Q: The target is a DUF2019 domain-containing protein from Cystobacterineae: MIARKFQKATSEELVEEYARAAVDYERALNAADSRTANRAQDRLTEAYRELRNRAAASMLLPLLQSEDEIIRSFVATHALEFAPEHGEPVLLWLAGRPGPHRTPAKYALKAWREGTLKFP

The starting design is an 81-residue minibinder: MTDKEKADKLEEEIFKLANKLAKSKDKKEQEELFSQIVKKVKKAAKILEKNGVPHPTKELAMFLYFLVPSKSEKKIVERLN

How does it sit?

A: All structures and binding effects here are computed, not measured. Binder helix 1 lies against target Y107, helix 3 sets M62, Y65 and F66 around target F74, and helix 4 meets target S34 and N38. Each candidate modifies the reference, the best design so far.

Q: Binder Y65 touches target Q41, L44, F74 and P120 and hydrogen-bonds to T45. Is weaker binding predicted for Y65F?

A: No, far better binding is predicted, and this becomes the reference. The binder shifts, and the ring trades target T45 and P120 for Y25. This largely hydrophobic pocket may not repay the cost of stripping water from a hydroxyl.

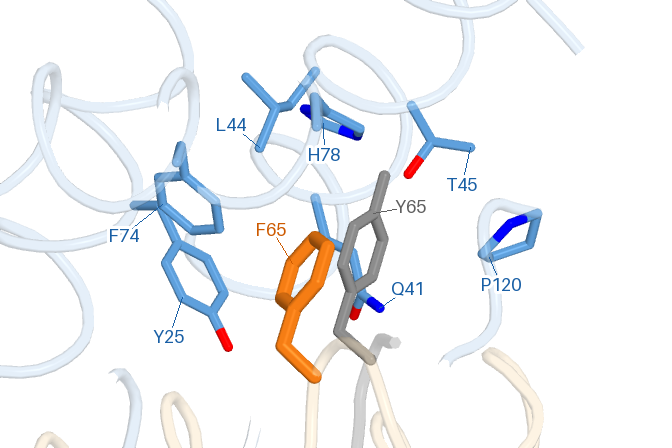
Y65F, old side chain gray and new orange, with target residues including Y25, T45 and F74 in blue. These views use one predicted model apiece and draw its polar contacts as dashes; the text goes by what most predictions agree on, which may be fewer bonds.

Q: Binder E12, on helix 1, hydrogen-bonds to target Y107. Should I worry that E12Q might wreck binding?

A: Yes, binding is predicted to worsen sharply. Glutamine makes no lasting contact, and the pose moves. The charged carboxylate may be the better hydrogen-bond acceptor.

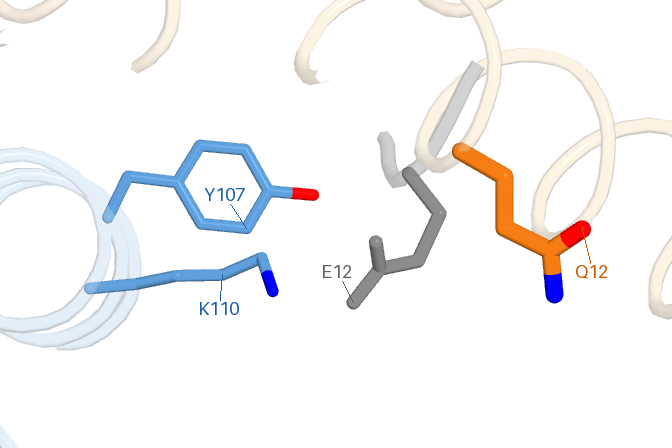
E12Q beside target Y107 and K110.

Q: On helix 3, binder E59 touches target P100 and binder L67 grazes target Y107; the binder's terminal N81 hydrogen-bonds to target A32's backbone. Is E59G+L67H+N81D an improvement or a regression?

A: A predicted regression. Histidine meets target Y107 and aspartate hydrogen-bonds to target S34, but glycine gives up packing and may loosen its helix. No single cause is isolated.

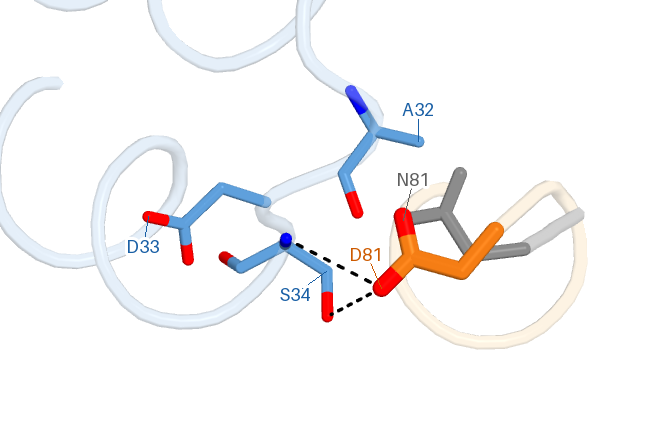
N81D beside target A32, D33 and S34.

Q: Binder F15, on helix 1, rests against target Y107, K110, A111 and E114. What would you expect from F15M?

A: Much weaker binding is expected. Methionine loses target E114, the pose shifts, and binder E12's hydrogen bond disappears. A rigid ring probably seats this helix better than a flexible chain.

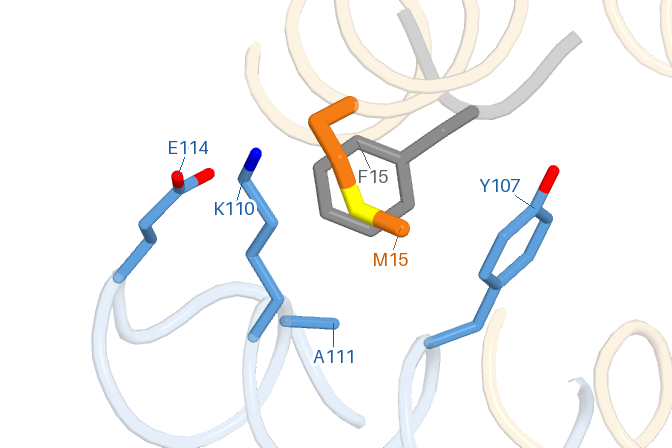
F15M beside target Y107, K110, A111 and E114.

Q: Binder V77, on helix 4, touches target S34. Would V77A be expected to bind less well?

A: Yes, much weaker binding is predicted. Alanine hardly reaches the target, and binder K74's backbone loses its hydrogen bond to target N38. Valine's bulk may brace helix 4.

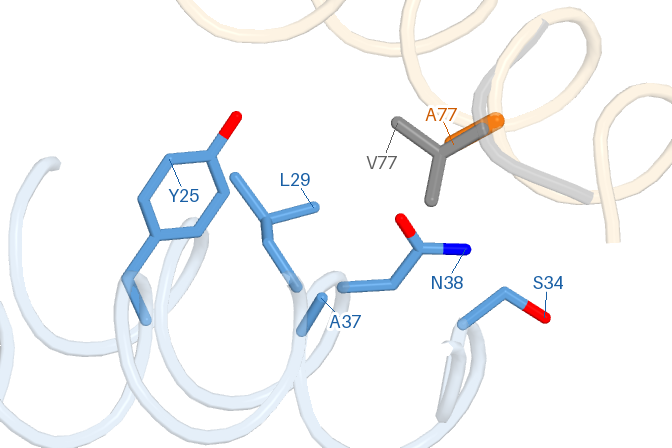
V77A near target L29, S34 and N38.

Q: Binder A61, on helix 3, touches target L29, while binder F65 fills its pocket and binder L67 skims the surface. Should A61E+F65D+L67G worry me?

A: Yes, predicted binding falls steeply. No reliable pose emerges, so the new contacts are unknown. Placing two carboxylates against hydrophobic surface is a plausible cause.

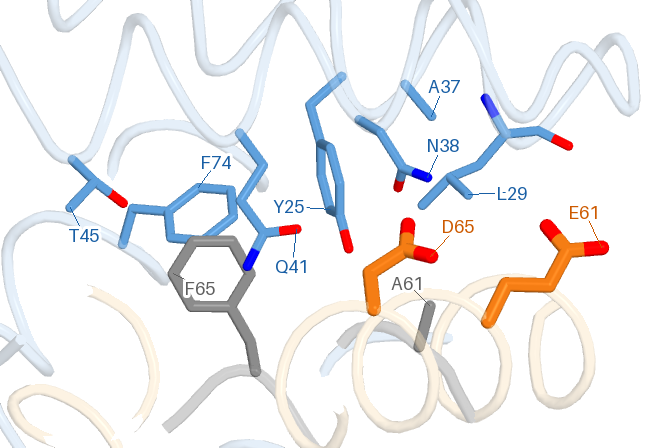
F65D and A61E laid onto the reference pose, near target Y25, L29 and F74.

Q: Binder F66 contacts target F74, T77, H78 and L117, with a backbone hydrogen bond to K118. Changing it alongside binder F15 and V77, is F15Y+F66I+V77A an improvement or a regression?

A: A predicted regression. Tyrosine adds a hydrogen bond to target E114 and alanine's backbone one to target S34, but isoleucine keeps only target T77 of the ring's partners. V77A alone is already costly, so the other effects are unclear.

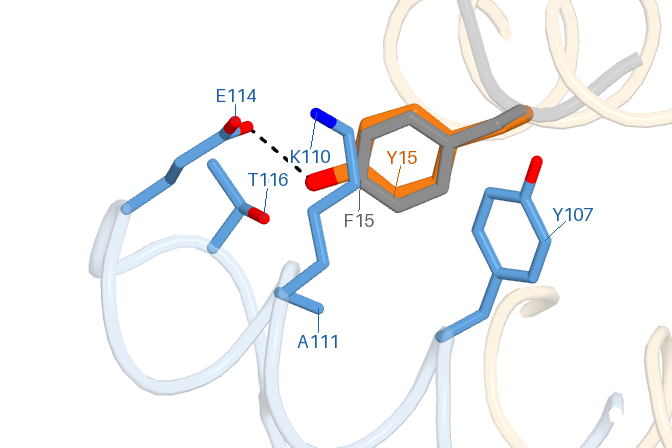
F15Y beside target Y107, K110 and E114.

Q: Binder E73, on helix 4, hydrogen-bonds to target Y25 and Q41. What would you expect from E12P+F66Q+E73S, which also replaces partners of target Y107 and F74?

A: Expect roughly unchanged binding; the reference stays. Proline only brushes target Y107, glutamine hydrogen-bonds to target H78, and serine keeps the bond to target Q41. These contacts don't explain why so much change is tolerated.

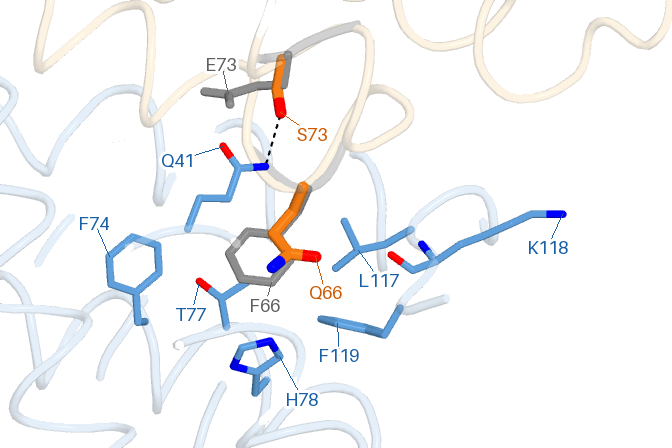
F66Q and E73S near target Q41, T77 and H78.

Q: Binder E78, on helix 4, hydrogen-bonds to target N38. Is E78I predicted to bind less well?

A: Yes, far weaker binding is expected. Isoleucine cannot make that bond and merely grazes target S34. Binder F66, E73 and K74 also lose hydrogen bonds, suggesting that glutamate steadies a wider network.

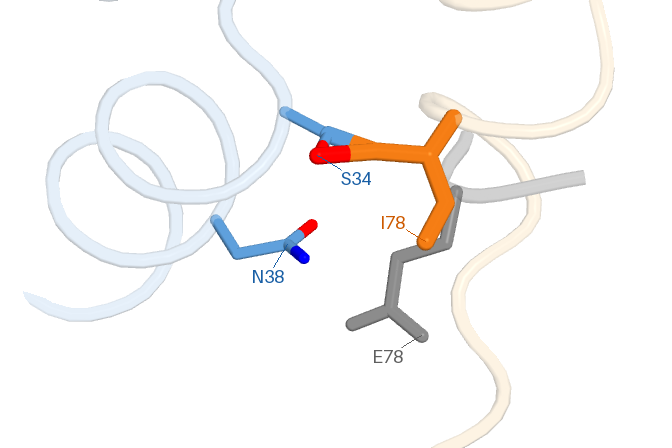
E78I beside target S34 and N38.

Q: Binder E11, on helix 1, touches target T103 and Y107, while binder E59 and F66 meet target P100 and F74, respectively. Might E11A+E59W+F66E wreck binding?

A: Yes, a large loss is predicted. Alanine keeps target Y107 and tryptophan adds target G99, but the new glutamate loses target F74, T77 and H78. Charge in that aromatic site is a likely culprit, though not isolated.

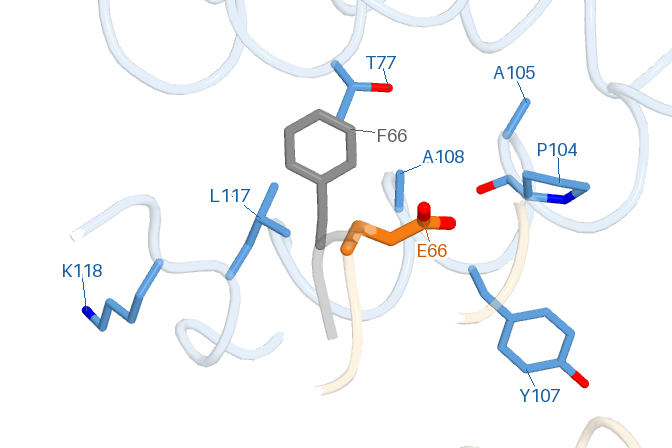
F66E near target T77, P104, A108 and L117.

Q: Is F66Q alone, replacing the ring against target F74 and H78, an improvement or a regression?

A: A large predicted regression. Glutamine retains only target T77 and L117, without the H78 hydrogen bond seen in E12P+F66Q+E73S. Whether it can replace the ring apparently depends on accompanying substitutions.

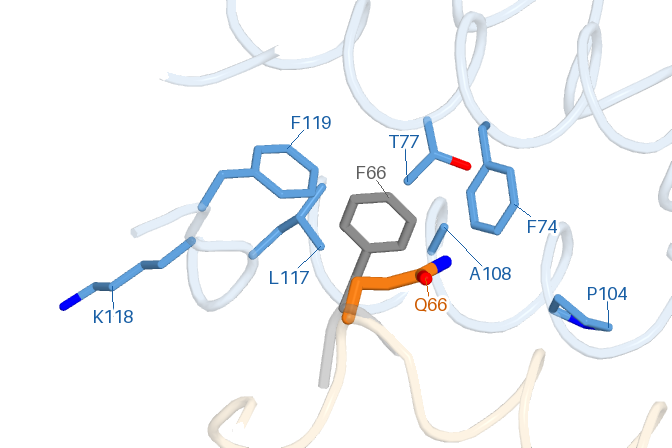
F66Q near target F74, T77 and L117.

Q: Binder F63, on helix 3, lies against target T103 and Y107, and binder E12 and L67 also reach that tyrosine. What would you expect from E12M+F63D+L67F?

A: Far weaker binding is expected, with no dependable pose. Exchanging a packed ring for a charge may be responsible, but the substitutions cannot be separated.

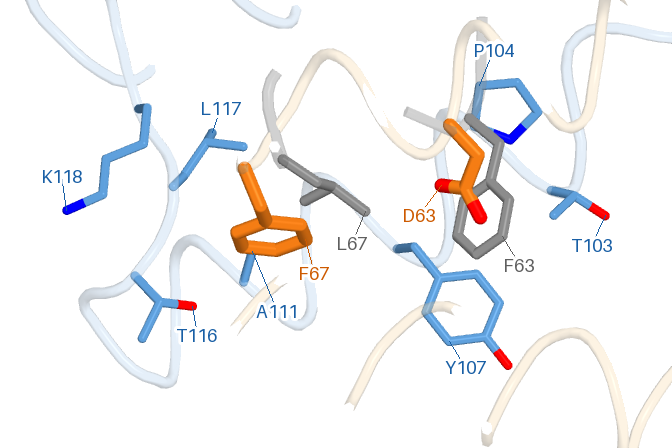
F63D and L67F laid onto the reference pose, near target T103, Y107 and L117.

Q: Binder K58, on helix 3, forms a salt bridge with target E26, hydrogen-bonds to N30 and touches L29 and P100. Would weaker binding be expected from K58A?

A: No, better binding is predicted, and the reference now carries Y65F+K58A. Alanine still touches target L29 and N30, while binder F65 gains target T45 and P120. A small residue may let helix 3 settle more favorably.

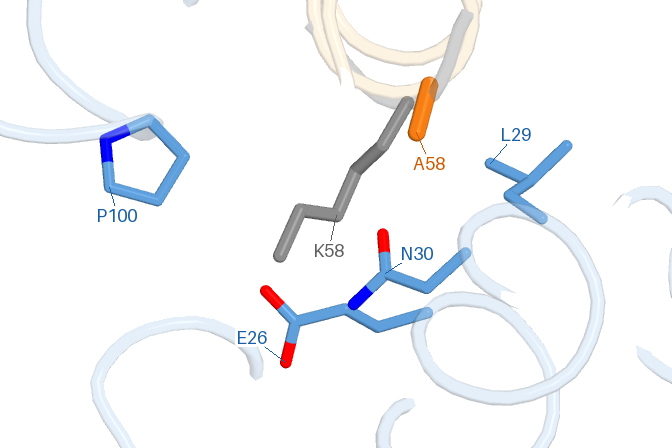
K58A beside target E26, L29 and N30.

Q: Binder H55, in a loop, hydrogen-bonds to target N30's backbone. Should I worry about F15K+H55R+F65Y, which also changes the rings against target Y107 and L44?

A: Yes, binding is predicted to worsen greatly. The binder docks differently, lysine and arginine find no stable partners, and tyrosine meets target Y25 and F74. This fits the earlier preferences for phenylalanine at both ring positions.

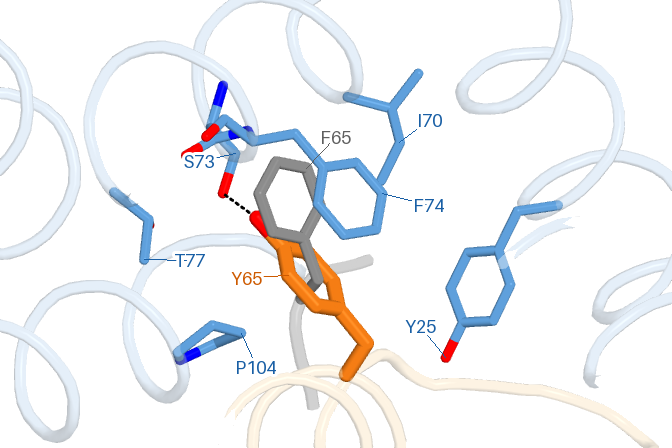
F65Y near target Y25 and F74, with the old binder laid onto the new pose.

Q: Binder E11 touches target Y107, binder F65 occupies its pocket, and binder S70, on helix 4, grazes target Q41 and P120. Is E11D+F65Y+S70F an improvement or a regression?

A: A large predicted regression. Aspartate hydrogen-bonds to target Y107 and tyrosine to target T45, but binder F70 finds no steady partner, and binder E12, E73 and K74 lose hydrogen bonds. The restored hydroxyl probably contributes.

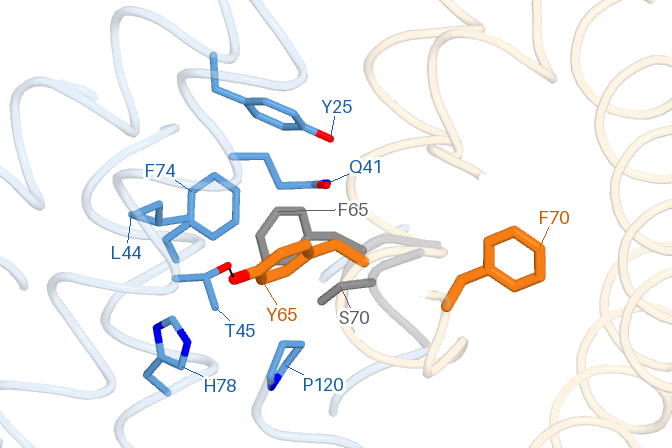
F65Y and S70F near target Q41, T45 and P120.

Q: Binder P69, in the loop before helix 4, brushes target K118. What would you expect from P69E?

A: Much weaker binding is predicted. Glutamate only skims target P120, and binder F65 and F66 lose some of their partners. Proline's rigidity may help position those rings.

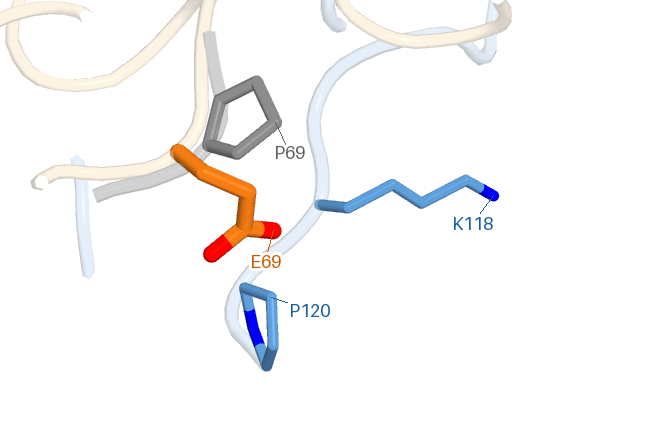
P69E beside target K118 and P120.

Q: Would H55N, at the loop contact with target N30, be expected to bind less well?

A: No, comparable binding is predicted, and the reference stays. Asparagine touches target N30 without the backbone hydrogen bond, suggesting that bond is dispensable.

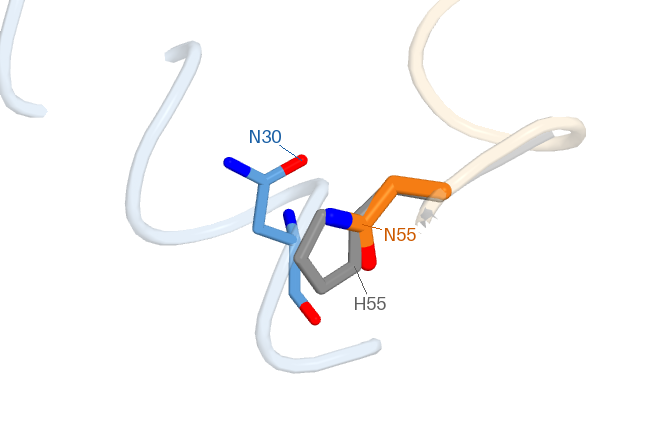
H55N beside target N30.

Q: Binder A58 sits against target L29 and N30. Should I worry about A58S?

A: No, it seems to leave predicted binding alone, and alanine stays. Serine adds hydrogen bonds to both residues, so smallness probably matters more here than polarity.

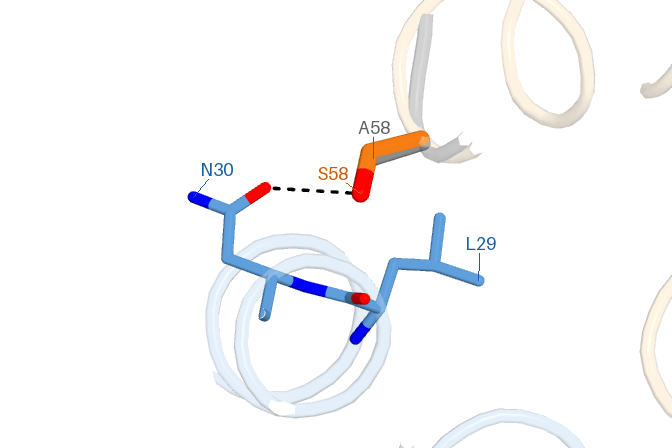
A58S beside target L29 and N30.

Q: Binder E11 touches target Y107, binder F63 touches target P104 and Y107, and binder F34, on helix 2, has no lasting target contact. Is E11K+F34I+F63M an improvement or a regression?

A: A predicted improvement, and the new reference. Lysine hydrogen-bonds to target T103, and both lysine and methionine lie against target T103 and Y107; isoleucine stays off the interface. Long, flexible chains may fit this patch, but none earns individual credit.

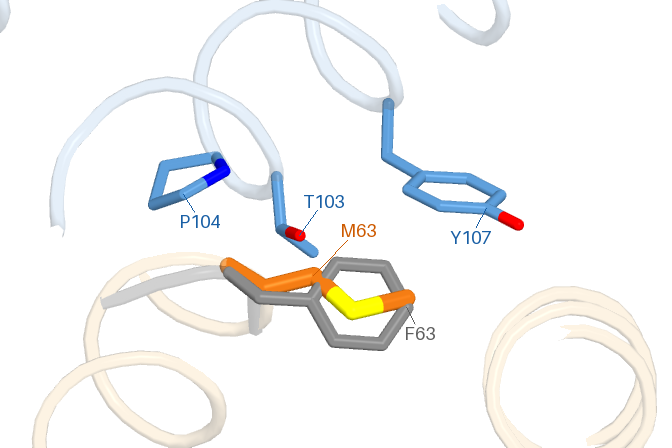
F63M beside target T103, P104 and Y107.

Q: Which design is best overall?

A: E11K+F34I+K58A+F63M+Y65F, with a confidently modelled interface and far better predicted binding than the start: MTDKEKADKLKEEIFKLANKLAKSKDKKEQEELISQIVKKVKKAAKILEKNGVPHPTAELAMMLFFLVPSKSEKKIVERLN

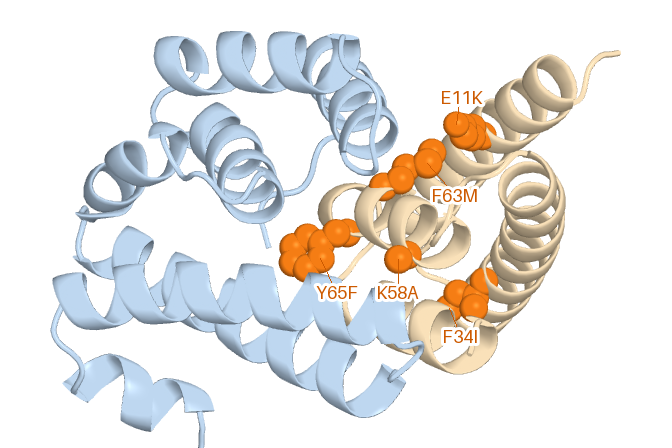
The final complex, target pale blue and binder pale orange, with side chains that differ from the start as orange spheres.

Q: What does this target want from a binder?

A: The predictions favor phenylalanine at binder position 65, among target Y25, L44 and F74; at 66, against target F74 and H78; and at 15, beside target Y107. They also favor binder P69 in the loop, V77 against target S34, E78 bonded to target N38, and a small residue at binder position 58. Binder K11, I34 and M63 are supported only as a set, while position 55 accepts histidine or asparagine.

They argue against a hydroxyl on the ring at binder position 65 and, from combined substitutions only, acidic residues at 63, 65 or 66. Binder E12 and F66 are safest retained, although one combination replaces both without predicted loss. An added hydrogen bond does not reliably improve predicted binding, so preserve the packing first.